The starting design is a 63-residue minibinder that lays two helices against a largely helical surface of its target, a MurR/RpiR family transcriptional regulator from Pediococcus pentosaceus.

Target sequence: MKNILFTLSNDFEKFSRSEQKVARFMIDYPREVIQMNAEEISDRTQVSPATVVRLAKKICKSGLPGLKIQVASEIKVDDSLYTEVNPSDDLDVMKHKLEFRISHAIGQTNQILLKNDVKKATDIVEQALDEYIANFEEIYGISLDPIQRKKFAYWLAITLERSQITLLNIKSAKKQIINNDPNFDLMWQWNKKGELTLNQDELYFLYQVIYVFGIIDGNPNYENSYALAHQKNQTHAYQAVMNLALVIKKTFNFQLGTTDLELMFNFIAFHERSTFFMEILTCFSTVPT

Starting design: MSERVISIISLIAFLAKKAKTKKQRKILKFLREWLFEVLRENWGYSESGLREVEREIERRIRR

Structure prediction before any mutation:
Amino acid sequence: MKNILFTLSNDFEKFSRSEQKVARFMIDYPREVIQMNAEEISDRTQVSPATVVRLAKKICKSGLPGLKIQVASEIKVDDSLYTEVNPSDDLDVMKHKLEFRISHAIGQTNQILLKNDVKKATDIVEQALDEYIANFEEIYGISLDPIQRKKFAYWLAITLERSQITLLNIKSAKKQIINNDPNFDLMWQWNKKGELTLNQDELYFLYQVIYVFGIIDGNPNYENSYALAHQKNQTHAYQAVMNLALVIKKTFNFQLGTTDLELMFNFIAFHERSTFFMEILTCFSTVPT
Amino acid sequence: MSERVISIISLIAFLAKKAKTKKQRKILKFLREWLFEVLRENWGYSESGLREVEREIERRIRR
């Protein structure tokens, strides 16, 4: 099944450069697109109105008017399902809500990750990363296993290289959650001590990476503080886990340990990884040409 | 294997041991399908990695 926003994401690389500008705008600002004509979209994307019309007709037989109607329907369904896995929902409604959310995230995620960015790590950069990682271990008071170390080196290399090219602007709502974890201060201390000179948005990004991709797994103090920050902020991820727990209790008469921070952490982190790339997509600045 | 995946596998296996009604089996099928789809598409598991997860679920059901 293909909807308009998924089709734009899935077929993105097949569009011309001018069409990609329009497609990117439609993916990033669907709520604005449904209220705009071709000339308004043309002005915002710096392409001709003819390009907007051609792309719209390529994707939707009815052209831009039909595209806007279909996108509006997709936004309404996404909003309805995005925050509501409910104990009162029957199984089919819950399945539809989760499937739609997962399918949408998968489409967005595949467009962001370019295989070639991984290959830019070099022996010289890895040697410099070894010192930064050792500083991280010292400040956090932990020891990374070889798999965790390789994951951290990978993400740190990407961060250091990318931060010199593009700006990252983490959403205020995400910063509020992270600021409620007192262990975020260790990330700032690590940045200062290692003289990495990363700005705060990069530290918020790396904070998410170390929890979401399992870099600090097996360290209960950090896992617990992460879960508590989500609980204190009543995050969507926390609420989704609580709703799932209630559905399981109602259906199986089995109480998930909602006071068990380890279990809560694992489900919250799994949820956050499932949406990580879609959420980060909305945080990048446009790259200057 | 990630602690997050192990925790979800453990829950799936526990529920599989308890599932008796059609509604319970539907929820279990949904949770299993959801896990495998996320592992394949978002976590980048290979087909051999997914088979290993499936074997671990079955092992835990038999315990």

The binder's first helix runs from R4, which forms a salt bridge with target D217, to L15, which rests among target I248, F252 and F254. Its second helix returns past target T251 toward F270 and S274. All structures here are models, and computation rather than experiment decides whether a substitution strengthens, weakens or maintains binding. Each round is compared with the working design, the best so far.

## Round 1

Q: Binder L15, on the first helix, sits against target I248, F252 and F254. What does L15N do?

A: The variant ranks lower, so L15 stays. No reliable bound arrangement emerges, probably because a polar amide is a poor partner for three hydrophobic side chains.

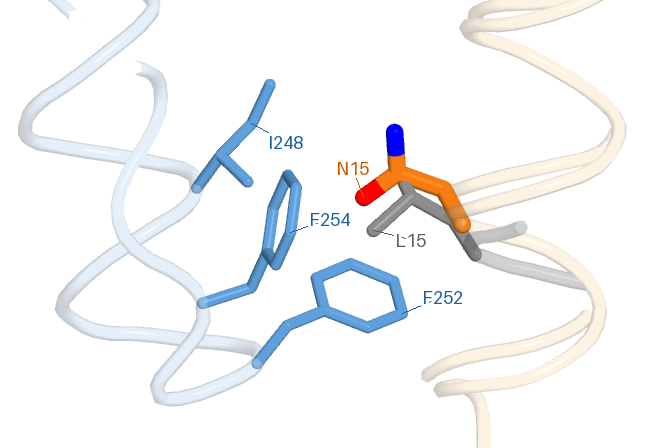
L15N beside target I248, F252 and F254, with the old side chain gray, the new one orange and target residues blue. These views use one predicted model apiece and draw its polar contacts as dashes; the text follows the consensus of the predictions, so the two can differ.

## Round 2

Q: Binder E37, on the second helix, has no consistent contact with the target. How does E37F fare?

A: It is predicted to be neutral and is not kept. The binder shifts, but the phenylalanine finds no steady partner either. Added hydrophobic surface presumably gains little where it meets nothing.

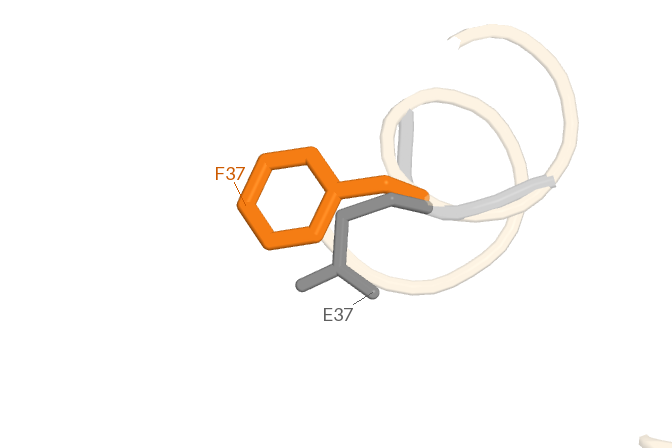
E37F, with no target residue near enough to be drawn.

## Round 3

Q: L15K places a lysine where the binder's leucine meets target I248, F252 and F254. What follows?

A: The substitution is predicted to be deleterious and is dropped. The binder cannot be placed with confidence. Lysine has a long hydrocarbon stem, but burying its charged tip is costly, and both this and L15N suggest a site that disfavors polar groups.

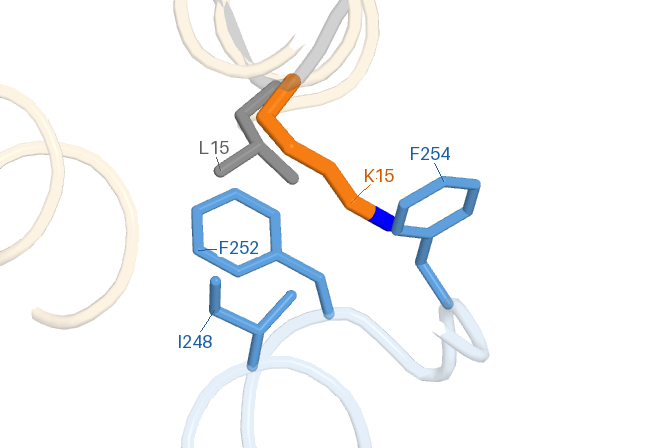
L15K with target I248, F252 and F254.

## Round 4

Q: Binder E3, on the first helix, grazes target N266. On the second, Q24 lies against target T251 and F252 and hydrogen-bonds to the T251 backbone, while N42 bonds to the backbone of target S274. How does E3Y/Q24F/N42Y compare?

A: It ranks lower and is set aside. The modelled complex is uncertain. Replacing two hydrogen-bonding amides with bulky rings is a plausible cause, though the three substitutions cannot be judged separately.

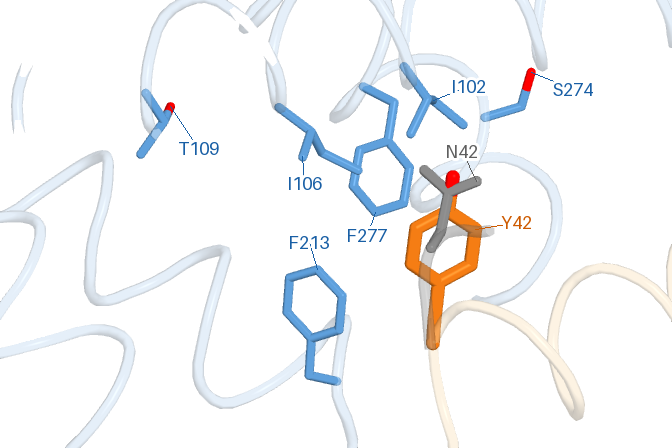
N42Y with target I102, I106, T109, F213, S274 and F277.

## Round 5

Q: Binder Q24 both touches target T251 and F252 and makes a hydrogen bond there. What is the effect of Q24L alone?

A: The predicted effect is deleterious, and glutamine remains. The variant has no dependable placement. Leucine could suit the neighboring ring, but its side chain cannot bond to the target backbone, which may be the important loss.

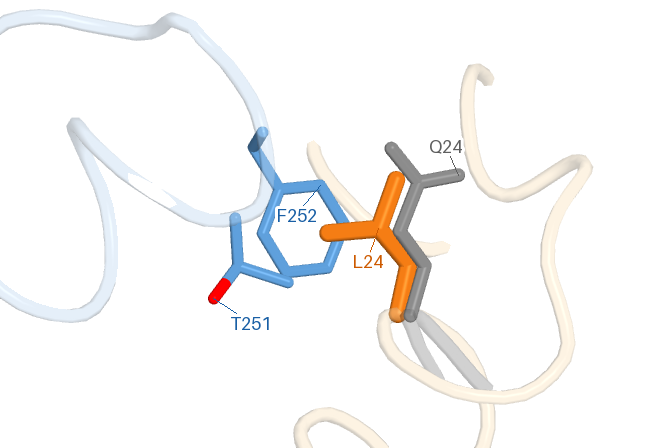
Q24L beside target T251 and F252.

## Round 6

Q: Q24T puts a small polar residue at the same binder position, next to target T251 and F252. Where does it rank?

A: Lower than the working design, so it is not adopted. Again the binder's position is unresolved. Threonine can donate a hydrogen bond but is shorter than glutamine, so reach may matter as well as polarity.

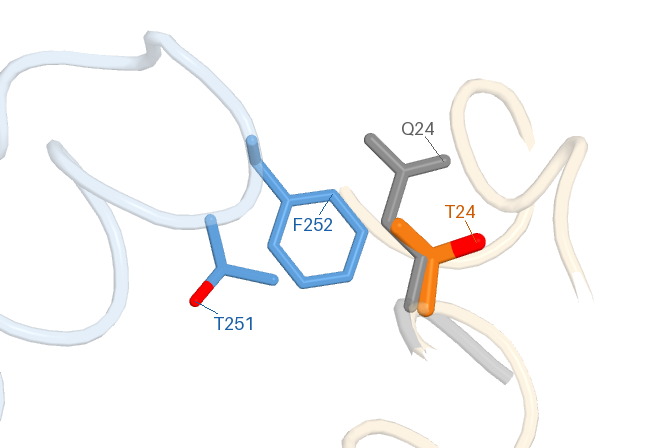
Q24T beside target T251 and F252.

## Round 7

Q: Along the binder's first helix, S7 hydrogen-bonds to target N266, I8 contacts F267 and F270, and F14 leans on F254. What comes of S7N/I8L/F14L?

A: The combination ranks about level and is not carried forward. In a shifted pose, N7 only brushes target N266, both leucines keep their predecessors' partners, and binder K18 reaches F254. The hydrophobic swaps appear tolerated, although gains and losses could be cancelling.

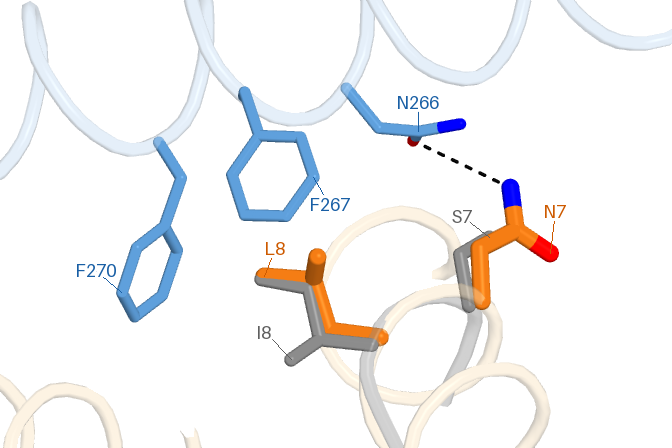
S7N and I8L with target N266, F267 and F270.

## Round 8

Q: Binder V38, on the second helix, rests on target F270. What does V38T do?

A: It ranks far higher and becomes the working design. T38 still contacts F270, while the binder shifts and its W43 gains a hydrogen bond to target S274. Threonine keeps valine's branched shape with a hydroxyl in place of a methyl, which may suit this border between aromatic and polar surface. The contacts only partly explain so large a gain.

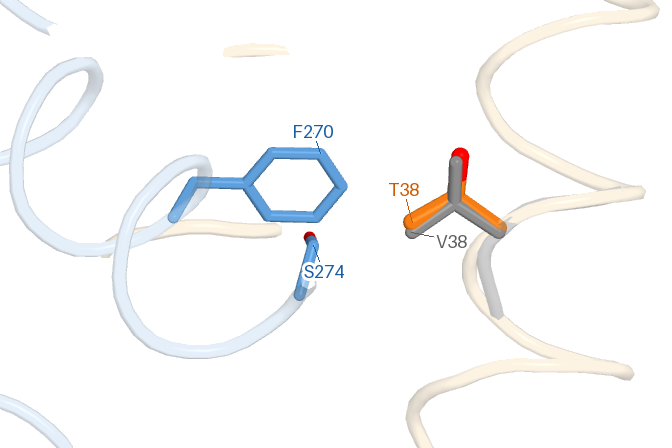
V38T near target F270 and S274.

## Round 9

Q: Binder L39, on the second helix, makes only glancing contact with target F270. How does L39A fare?

A: It is predicted to be strongly deleterious, and L39 is retained. No convincing complex is obtained. So slight a contact does not account for this; the leucine may instead support the binder's own fold or brace neighboring interface residues.

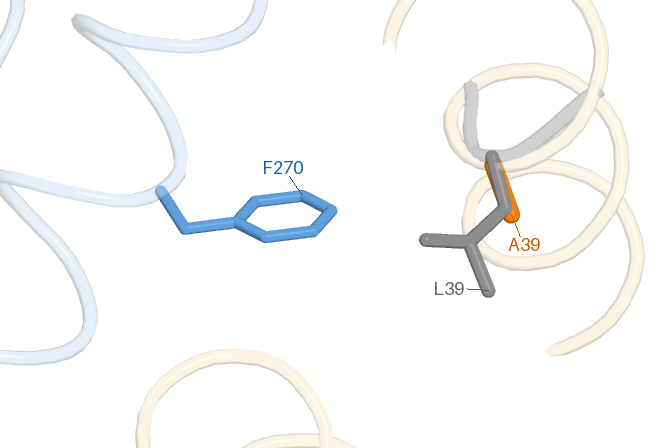
L39A near target F270.

## Round 10

Q: Binder W34, also on the second helix, lies against target F270. What happens with W34K?

A: The variant ranks higher, so K34 joins T38 in the working design. The lysine contacts target F276 and forms a salt bridge with E279. As the binder shifts, it loses the W43 hydrogen bond and the packing of S7 on N266 and L11 on F267. The new charge pair, with lysine's stem against an aromatic ring, seems to outweigh those losses.

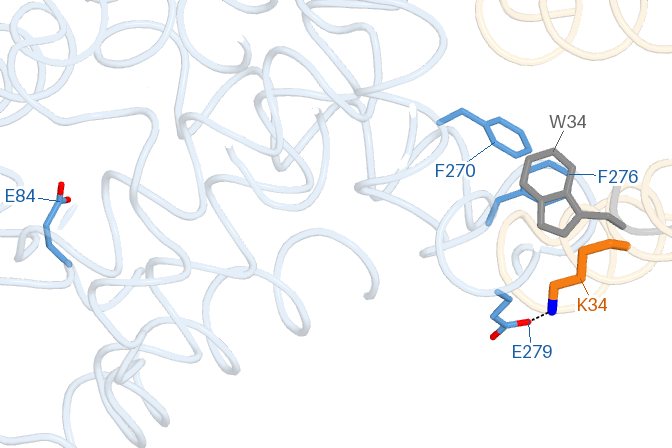
W34K with target E84, F270, F276 and E279.

## Round 11

Q: Binder R4 pairs with target D217, hydrogen-bonds to the Y211 backbone and touches F265, N266 and A269. Binder I8 meets target F267, F270 and F277, and binder W43 meets F270 and R273. How does R4I/I8L/W43F compare?

A: It ranks lower and is discarded. The pose shifts, and I4 lies against N266, A269 and F270 without arginine's polar bonds. L8 lacks the F277 contact, F43 keeps tryptophan's partners, and binder L11 gains target I248. The lost bonds or a looser hydrophobic fit could be responsible, but no single substitution is isolated.

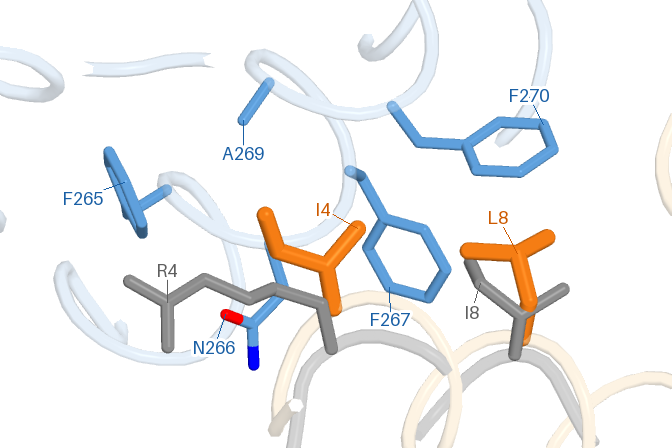
R4I and I8L with target F265, N266, F267, A269 and F270.

## Round 12

Q: Binder E3 now sits near the like-charged target E262. On the second helix, I27 touches target T251 and F284, and L28 touches F252. What is the effect of E3R/I27L/L28V?

A: The set is predicted to be beneficial, and all three enter the working design. In the adjusted pose, R3 forms salt bridges with target D217 and E223, L27 contacts V247, T251 and F252, and V28 stays on F252. Binder S7 regains its packing on N266 and L11 picks up I248 and F267, while K23 leaves T251. Trading repulsion for attraction probably helps, though the repacking may also contribute.

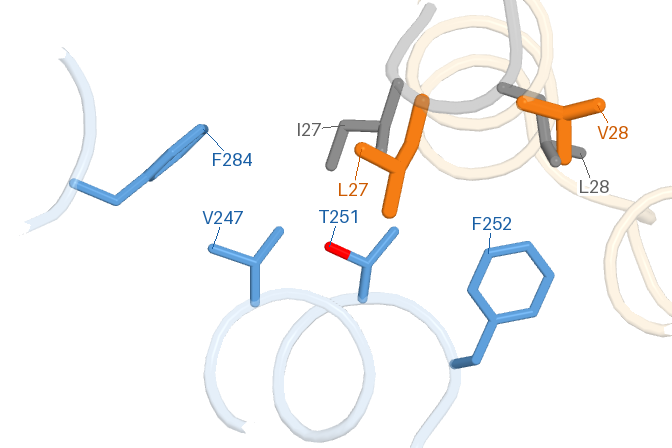
I27L and L28V with target V247, T251, F252 and F284.

## Round 13

Q: Binder R4 retains its bonds to target D217 and the Y211 backbone, and lies along N266, A269 and F270. What does R4Q do?

A: The prediction is neutral, and the working design keeps R4. With the binder shifted, glutamine preserves the packing but neither bond. Those bonds appear dispensable here, perhaps because binder R3 also engages D217, which was not the case when isoleucine was tried.

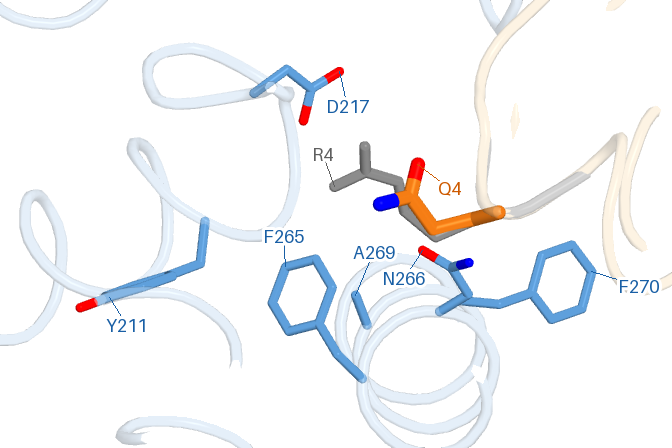
R4Q with target Y211, D217, F265, N266, A269 and F270.

## Round 14

Q: Binder R3 pairs with target D217 and E223, L11 contacts I248 and F267, and Q24 bonds to the T251 backbone. Where does R3Q/L11I/Q24M rank?

A: Far lower, and none of it is kept. The model gives no trustworthy placement. The substitutions remove a charge, reshape a hydrophobic contact and eliminate a hydrogen-bond donor. The result fits the earlier replacements of Q24, but any of the three could contribute.

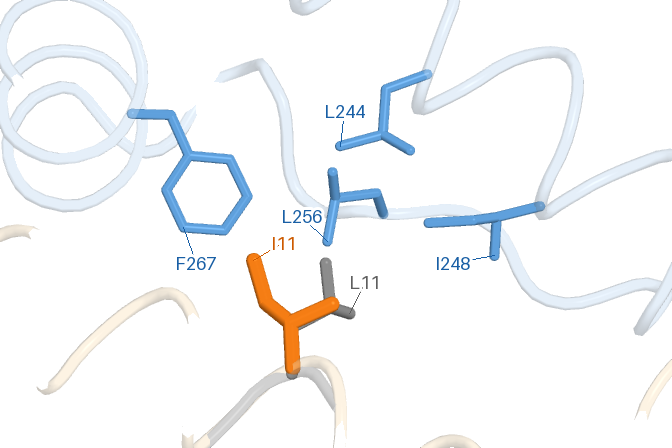
L11I with target L244, I248, L256 and F267.

## Round 15

Q: Binder R3 bridges target D217 and E223, K34 meets F276 and E279, and W43 rests on F270 and R273. What follows from R3H/K34W/W43A?

A: The combination is predicted to be strongly deleterious and is left behind. The binder shifts, with H3 merely skimming target N266 and A43 skimming R273. W34 settles on F267 and F270, and binder L27 and L31 gain contacts while S7 and L11 lose some. Giving up the salt bridges at positions 3 and 34 along with the large ring at 43 probably costs more than the new packing returns.

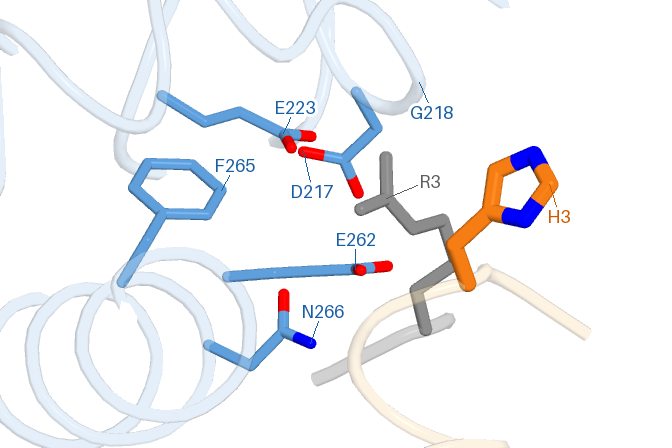
R3H with target D217, G218, E223, E262, F265 and N266.

## What the predictions favor

The best design carries E3R/I27L/L28V/W34K/V38T. It ranks far higher than the start, and its interface is modelled with confidence.

Final design: MSRRVISIISLIAFLAKKAKTKKQRKLVKFLREKLFETLRENWGYSESGLREVEREIERRIRR

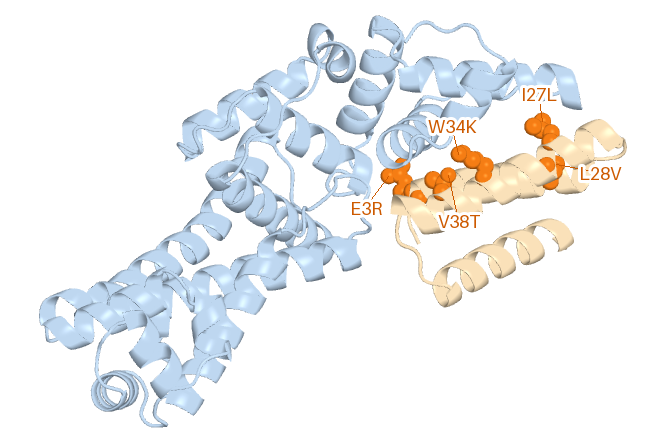
The whole final complex, with the target pale blue, the binder pale orange and side chains that differ from the start as orange spheres.

The predictions favor hydrophobic side chains over two target patches. Binder L11, F14, L15, L27 and V28 cover the region around target I248, F252 and F254, while binder I8, L35 and W43 gather around target F270. Beside them, threonine is much preferred to valine at position 38.

At the edges, the models favor positive side chains facing the target's acids: lysine at binder position 34 for E279 and, on evidence from combined substitutions only, arginine at 3 for D217 and E223. With R3 present, position 4 accepts arginine or glutamine. Glutamine is preferred at 24, where it reaches the target T251 backbone. Binder N42 makes a similar bond to S274, though it is never varied alone.

The changes to avoid, by these predictions, are polar or charged residues at binder position 15, replacements that give up the reach or hydrogen bond of Q24, and trimming L39 to alanine, however little it touches the target.